Target, inorganic pyrophosphatase from Xylella fastidiosa: MGLELVNAGNNLPEEINVIIEIPKDSEPVKYEVDKASGAIFVDRILSTPMRYPCNYGYVPNTLCGDGDPVDVMVVLPLPLVPGSVVRCRPVGVLQMKDEAGNDEKLLAVPVSKIFSGYSHIEDINQVSAHWLERIGHFFEHYKDLEKGKWVEIDGWGNATTAKQILTNAVQRYKDTLP

Starting design, a 76-residue minibinder: SSYFEKLIKLLENFAKEIGLDEKIIKGIIDDLKKMDNKSLVRTFMIFIETLDFGGVSEEDLEEAVELFKKWMKERQ

The site is mostly loops. Binder helix 3 sets Phe53 among target Val75, Tyr118, Ile121, Val127 and Trp131, while binder Glu49 forms a salt bridge with target Lys24. All structures and binding effects here are computed, not measured. Every replacement is made in the template, the best binder so far.

Trial 1 makes Thr43→Ile, Asp52→Ser and Gly54→Ile. Predicted affinity falls sharply. Asp52 hydrogen-bonds to target Ser128, His130 and Trp131, whereas serine keeps only Trp131. Ile54 trades glycine's backbone hydrogen bond to target His120 for packing against that residue and Tyr118, and binder Ile18 and Leu20 lose their contacts. Position 43 has no steady contact either way. The losses may outweigh the new packing, but no replacement is isolated.

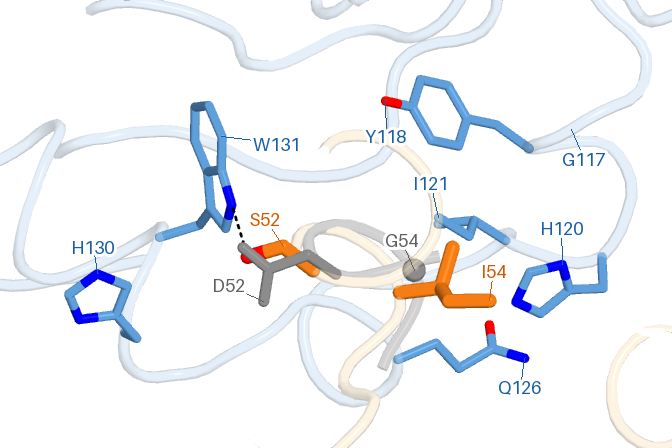
Gly54→Ile and Asp52→Ser, with old side chains gray and new ones orange, beside target residues in blue, including Tyr118, His120 and Trp131. The close-ups each come from a single predicted structure, whose polar contacts are dashed; the text follows the consensus of the predictions, so the two can differ.

Trial 2 combines Gly19→Phe, Ile46→Val, Phe53→Arg and Gly54→Ala, and is predicted to bind far worse. The variant has no reliable pose, so its contacts are unknown. Putting charged arginine into the largely nonpolar pocket that holds Phe53 is a plausible cause.

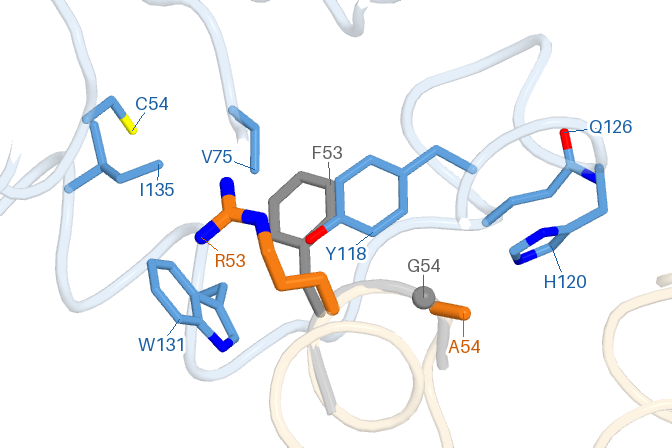
Phe53→Arg and Gly54→Ala, laid onto the template's pose, near target Val75, Tyr118, His120 and Trp131.

Trial 3 makes Ile18→Met, Ile46→Val and Asp52→Gln. Predicted affinity decreases greatly. Met18 still meets target His120, and Val46 still meets target Pro77 and Leu78. Gln52, however, only grazes the target where aspartate makes hydrogen bonds, and binder Gly54 loses its bond to target His120. The cost probably lies in these polar contacts.

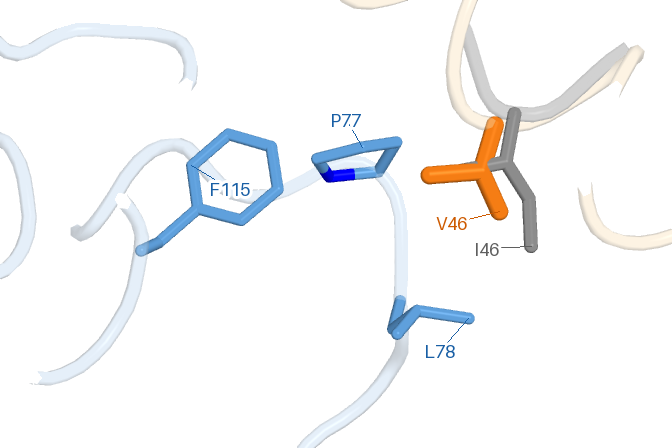
Ile46→Val beside target Pro77, Leu78 and Phe115.

Trial 4 combines Ala15→Leu, Asn37→Glu and Asp52→Ser, and predicted affinity rises. Ser52 retains the hydrogen bonds to target Ser128 and Trp131 but not His130. Positions 15 and 37 have no steady contact before or after. Elsewhere, binder Phe14 gains target Gly117 and His120, binder Phe53 reaches target Val109, and binder Leu20 leaves Gly117. The added packing may explain the gain; serine, also present in trial 1, cannot take sole credit. All three replacements enter the template.

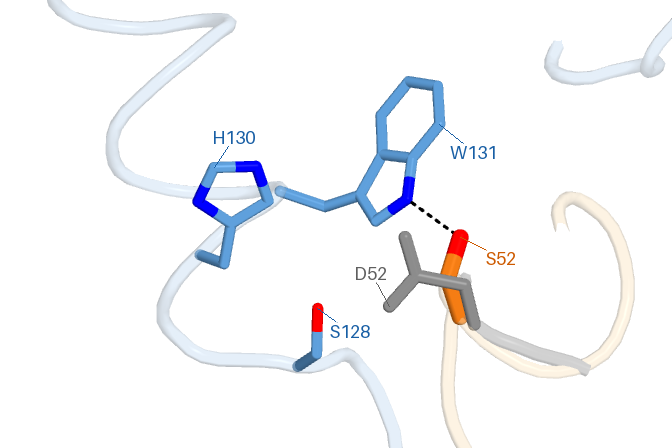
Asp52→Ser beside target Ser128, His130 and Trp131.

Trial 5 introduces Glu22→Lys, Ile48→Met, Thr50→Tyr and Gly55→Asn. The set is expected to hurt badly, and no dependable pose emerges. In the template, positions 22 and 48 make no lasting contact, Thr50 rests against target Phe115, Gly117 and Tyr118, and Gly55 pairs its backbone with target Gln126. Extra bulk at 50 or 55 may disturb that fit.

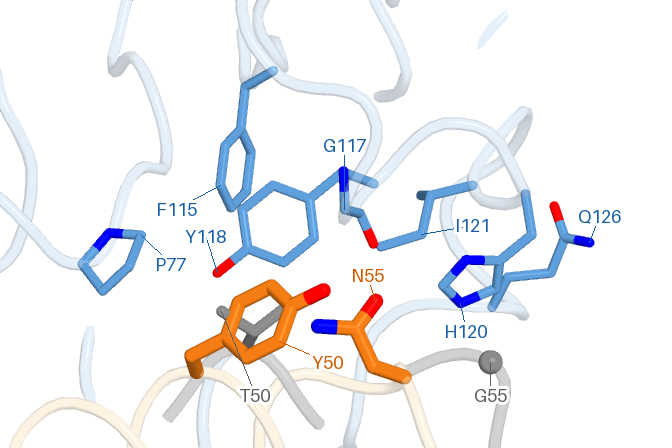
Thr50→Tyr and Gly55→Asn near target Phe115, Tyr118 and Gln126.

With Glu49→Lys, Ser52→Asp and Gly55→Asn, trial 6 is predicted to bind much worse. Lys49 loses the salt bridge to target Lys24 and the packing on Trp131. Asp52 bonds to target Trp131 but not Ser128, while Asn55 adds contacts with target Asn125, Gln126 and Val127. Binder Phe14 and Gly54 lose target His120, and binder Phe53 loses target Val109. Reversing the charge opposite a lysine is a likely contributor.

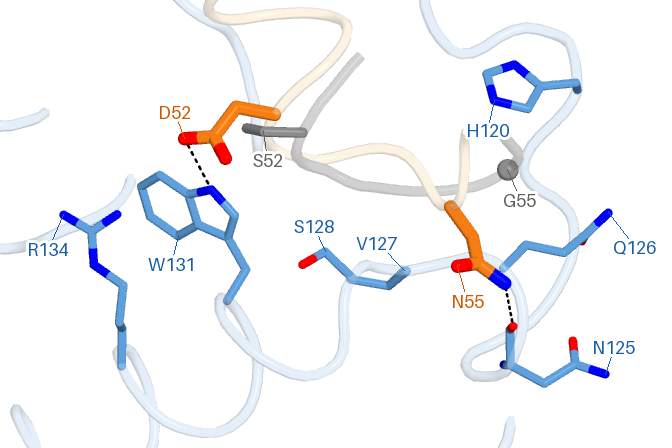
Gly55→Asn and Ser52→Asp near target Asn125, Gln126, Ser128 and Trp131.

Trial 7 makes Val41→Glu, Met45→Glu and Ile48→Leu. Predicted affinity is essentially unchanged, and the template stays. None of these helix 3 positions steadily touches the target in either design, which may be why the added charges are tolerated.

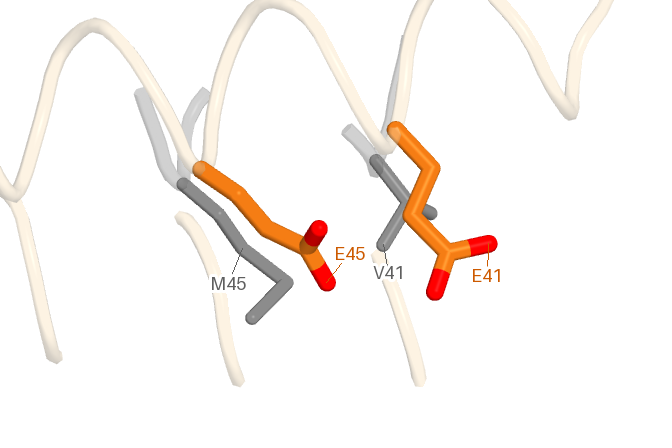
Val41→Glu and Met45→Glu, with no target residue near enough to draw.

Trial 8 brings Ile46→Val, Thr50→Tyr and Gly54→Thr, and predicted affinity falls steeply. Val46 touches target Leu78 as well as Pro77, and Tyr50 keeps threonine's partners while adding a hydrogen bond to the backbone of target Gly117. Thr54 meets target Tyr118 but gives up the His120 bond. Binder Phe14 and Ile18 also lose His120, though binder Leu20 gains it, and binder Glu49 nears the like-charged target Asp25. The local gains seem to come at the expense of the wider fit.

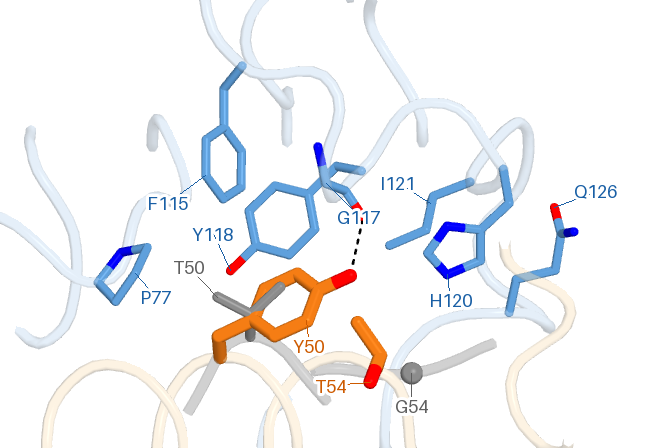
Thr50→Tyr and Gly54→Thr near target Phe115, Gly117, Tyr118 and His120.

Trial 9 combines Ile18→Val, Ile46→Val, Glu49→Gln and Phe53→Tyr. Together they are expected to hurt greatly, and the binder cannot be placed with confidence. Glutamine lacks the charge for the salt bridge, tyrosine brings a hydroxyl to a nonpolar pocket, and both valines shorten packing side chains. Any of these could contribute.

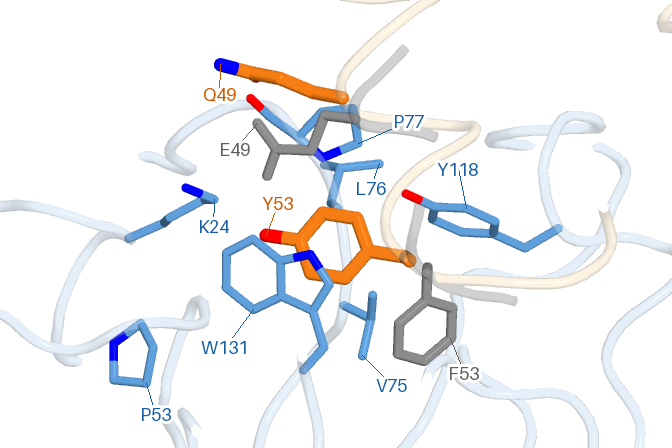
Phe53→Tyr and Glu49→Gln near target Lys24, Val75, Pro77 and Trp131.

In trial 10, with Ile46→Val, Glu49→Gln, Gly54→Gln and Val56→Tyr, predicted affinity decreases sharply. There is no trustworthy pose to read. The charge that pairs with target Lys24 is again removed, and larger residues at 54 and 56 might crowd target His120.

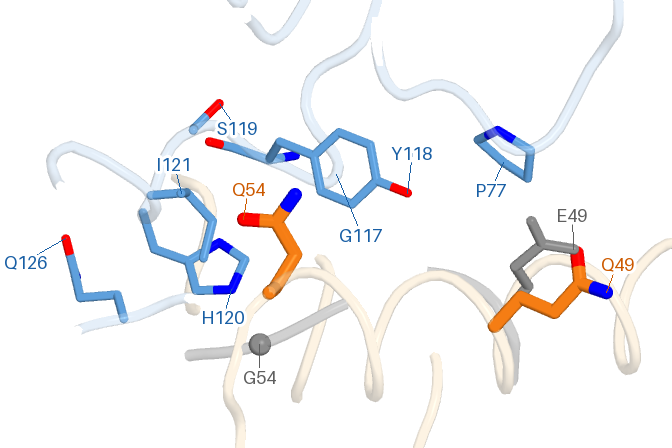
Gly54→Gln and Glu49→Gln, laid onto the template's pose, near target Pro77, Tyr118 and His120.

Trial 11 makes Leu20→Arg, Phe53→Met, Gly54→Ser and Val56→Ala. The variant is predicted to bind far worse. Met53 keeps target Val75, Tyr118, Trp131 and the backbone bond to Ser128, but misses Val109, Ile121 and Val127, suggesting that a flexible chain fills the pocket less well than a ring. Arg20 meets target Ser116 and Ser54 hydrogen-bonds to target His120, yet binder Phe14 loses its packing and binder Ser52 its backbone bond.

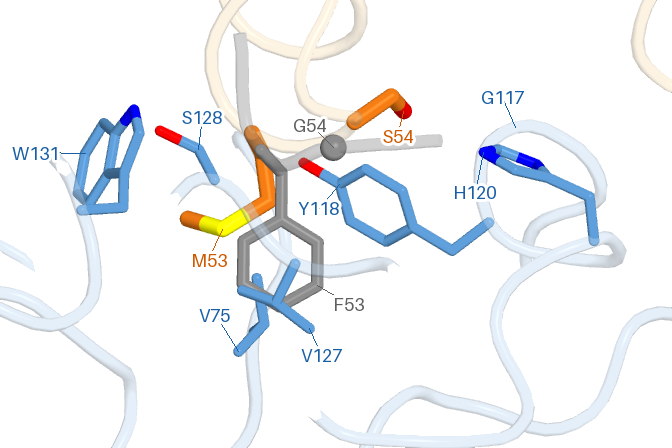
Phe53→Met and Gly54→Ser near target Val75, His120, Val127 and Trp131.

Trial 12 introduces Phe14→Met, Glu49→Gln and Gly54→Pro. Predicted affinity falls a long way, and the pose is uncertain. Proline restricts the backbone and has no amide hydrogen, so it may distort the end of helix 3. Losing the ring at 14 or the charge at 49 could matter as much.

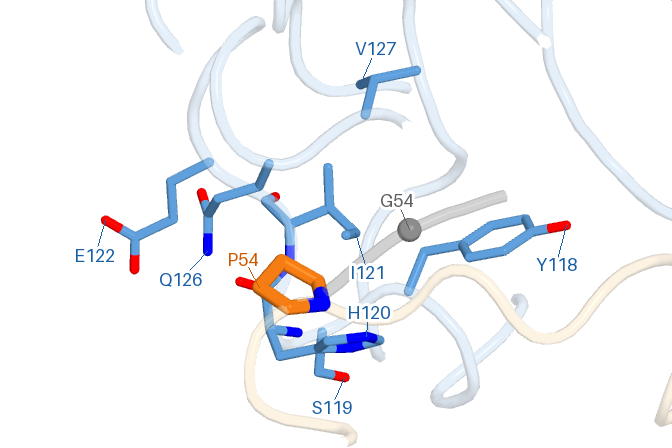
Gly54→Pro, laid onto the template's pose, near target Tyr118, His120 and Gln126.

Trial 13, with Leu20→His, Ile46→Asp, Phe53→Asp and Gly55→Gln, is predicted to bind much worse. No convincing pose is found. In the template, Ile46 lies against target Pro77 and Phe53 fills the pocket. Carboxylates there would probably shed water with little compensation.

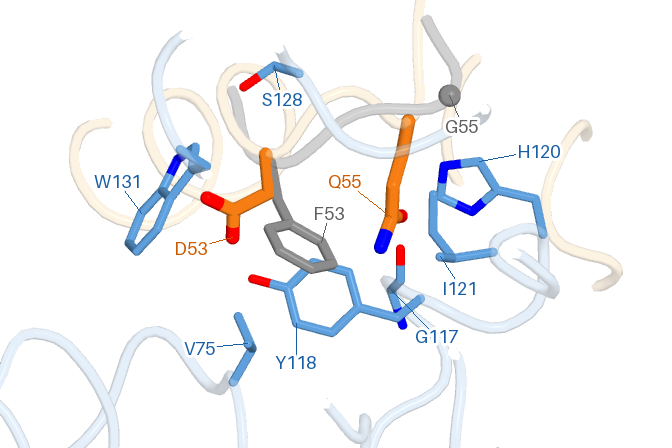
Phe53→Asp and Gly55→Gln, laid onto the template's pose, near target Val75, Tyr118, Ile121 and Trp131.

Trial 14 makes Asp36→Glu, Gly54→Ile, Glu66→Lys and Arg75→Asn. Predicted affinity increases. Ile54 exchanges glycine's backbone bond for packing against target Tyr118 and His120, whose rings suit a nonpolar neighbour; the other three positions have no steady contact. The pose shifts: binder Phe14 loses its packing and Ile18 leaves target His120, while binder Ile24, Gly27 and Asp31 in helix 2 engage target His120, Ser116 and Phe115, respectively. Ile54 has the same partners in trial 1, so the gain seems to depend on the surrounding sequence and the new pose. All four replacements enter the template.

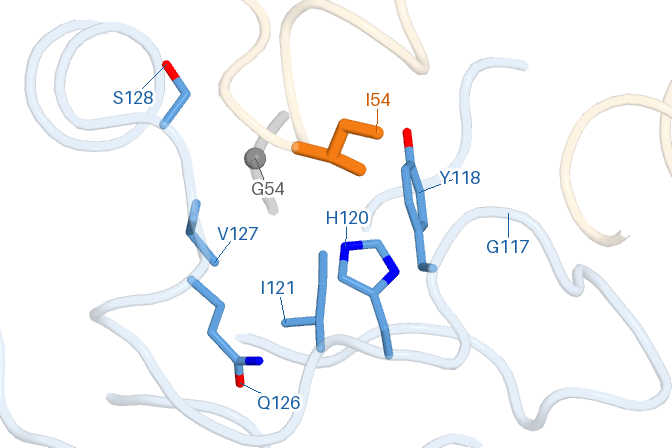
Gly54→Ile beside target Tyr118, His120 and Ile121.

Trial 15 combines Arg42→Trp, Ser52→Glu and Ile54→Glu, a set expected to hurt severely. Trp42 packs against target Leu78, which arginine only brushes, but binder Met35 loses that residue and target Phe115. Glu52 forfeits the hydrogen bond to target Trp131. Glu54 keeps isoleucine's partners, though its charge may suit them poorly.

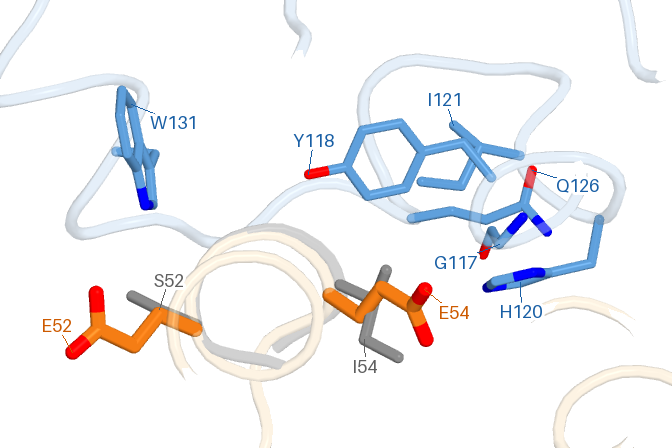
Ile54→Glu and Ser52→Glu near target Tyr118, His120 and Trp131.

The best design is the template from trial 14: SSYFEKLIKLLENFLKEIGLDEKIIKGIIDDLKKMEEKSLVRTFMIFIETLSFIGVSEEDLEEAVKLFKKWMKENQ

It carries Ala15→Leu, Asp36→Glu, Asn37→Glu, Asp52→Ser, Gly54→Ile, Glu66→Lys and Arg75→Asn. It is predicted to bind far better than the start, with a confidently modelled interface.

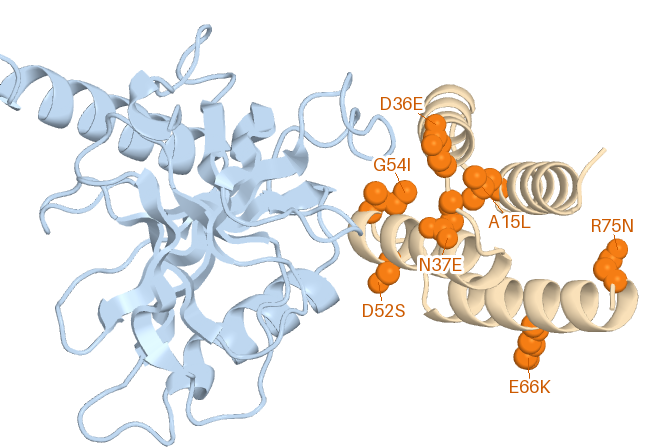
The final complex, with the target pale blue, the binder pale orange and side chains that differ from the start as orange spheres.

The predictions favor a binder built around Phe53, its ring among target Val75, Val109, Tyr118, Ile121, Val127 and Trp131 and its backbone bonded to Ser128. Around it they favor glutamate at 49 for target Lys24, isoleucine at 46 for target Pro77 and Leu78, compact threonine at 50 for target Phe115 and Tyr118, and a short hydrogen-bonding residue such as serine at 52 for target Trp131. Isoleucine at 54 suits the final pose, in which binder Ile24, Gly27, Asp31 and Met35 extend the interface, with Asp31 hydrogen-bonding to target Ser116 and Gly117.

Because replacements always come in groups, the cautions are inferences. The predictions disfavor designs that replace Phe53, neutralize or reverse Glu49, shrink or charge Ile46, put tyrosine at 50, lengthen residue 52 or enlarge Gly55.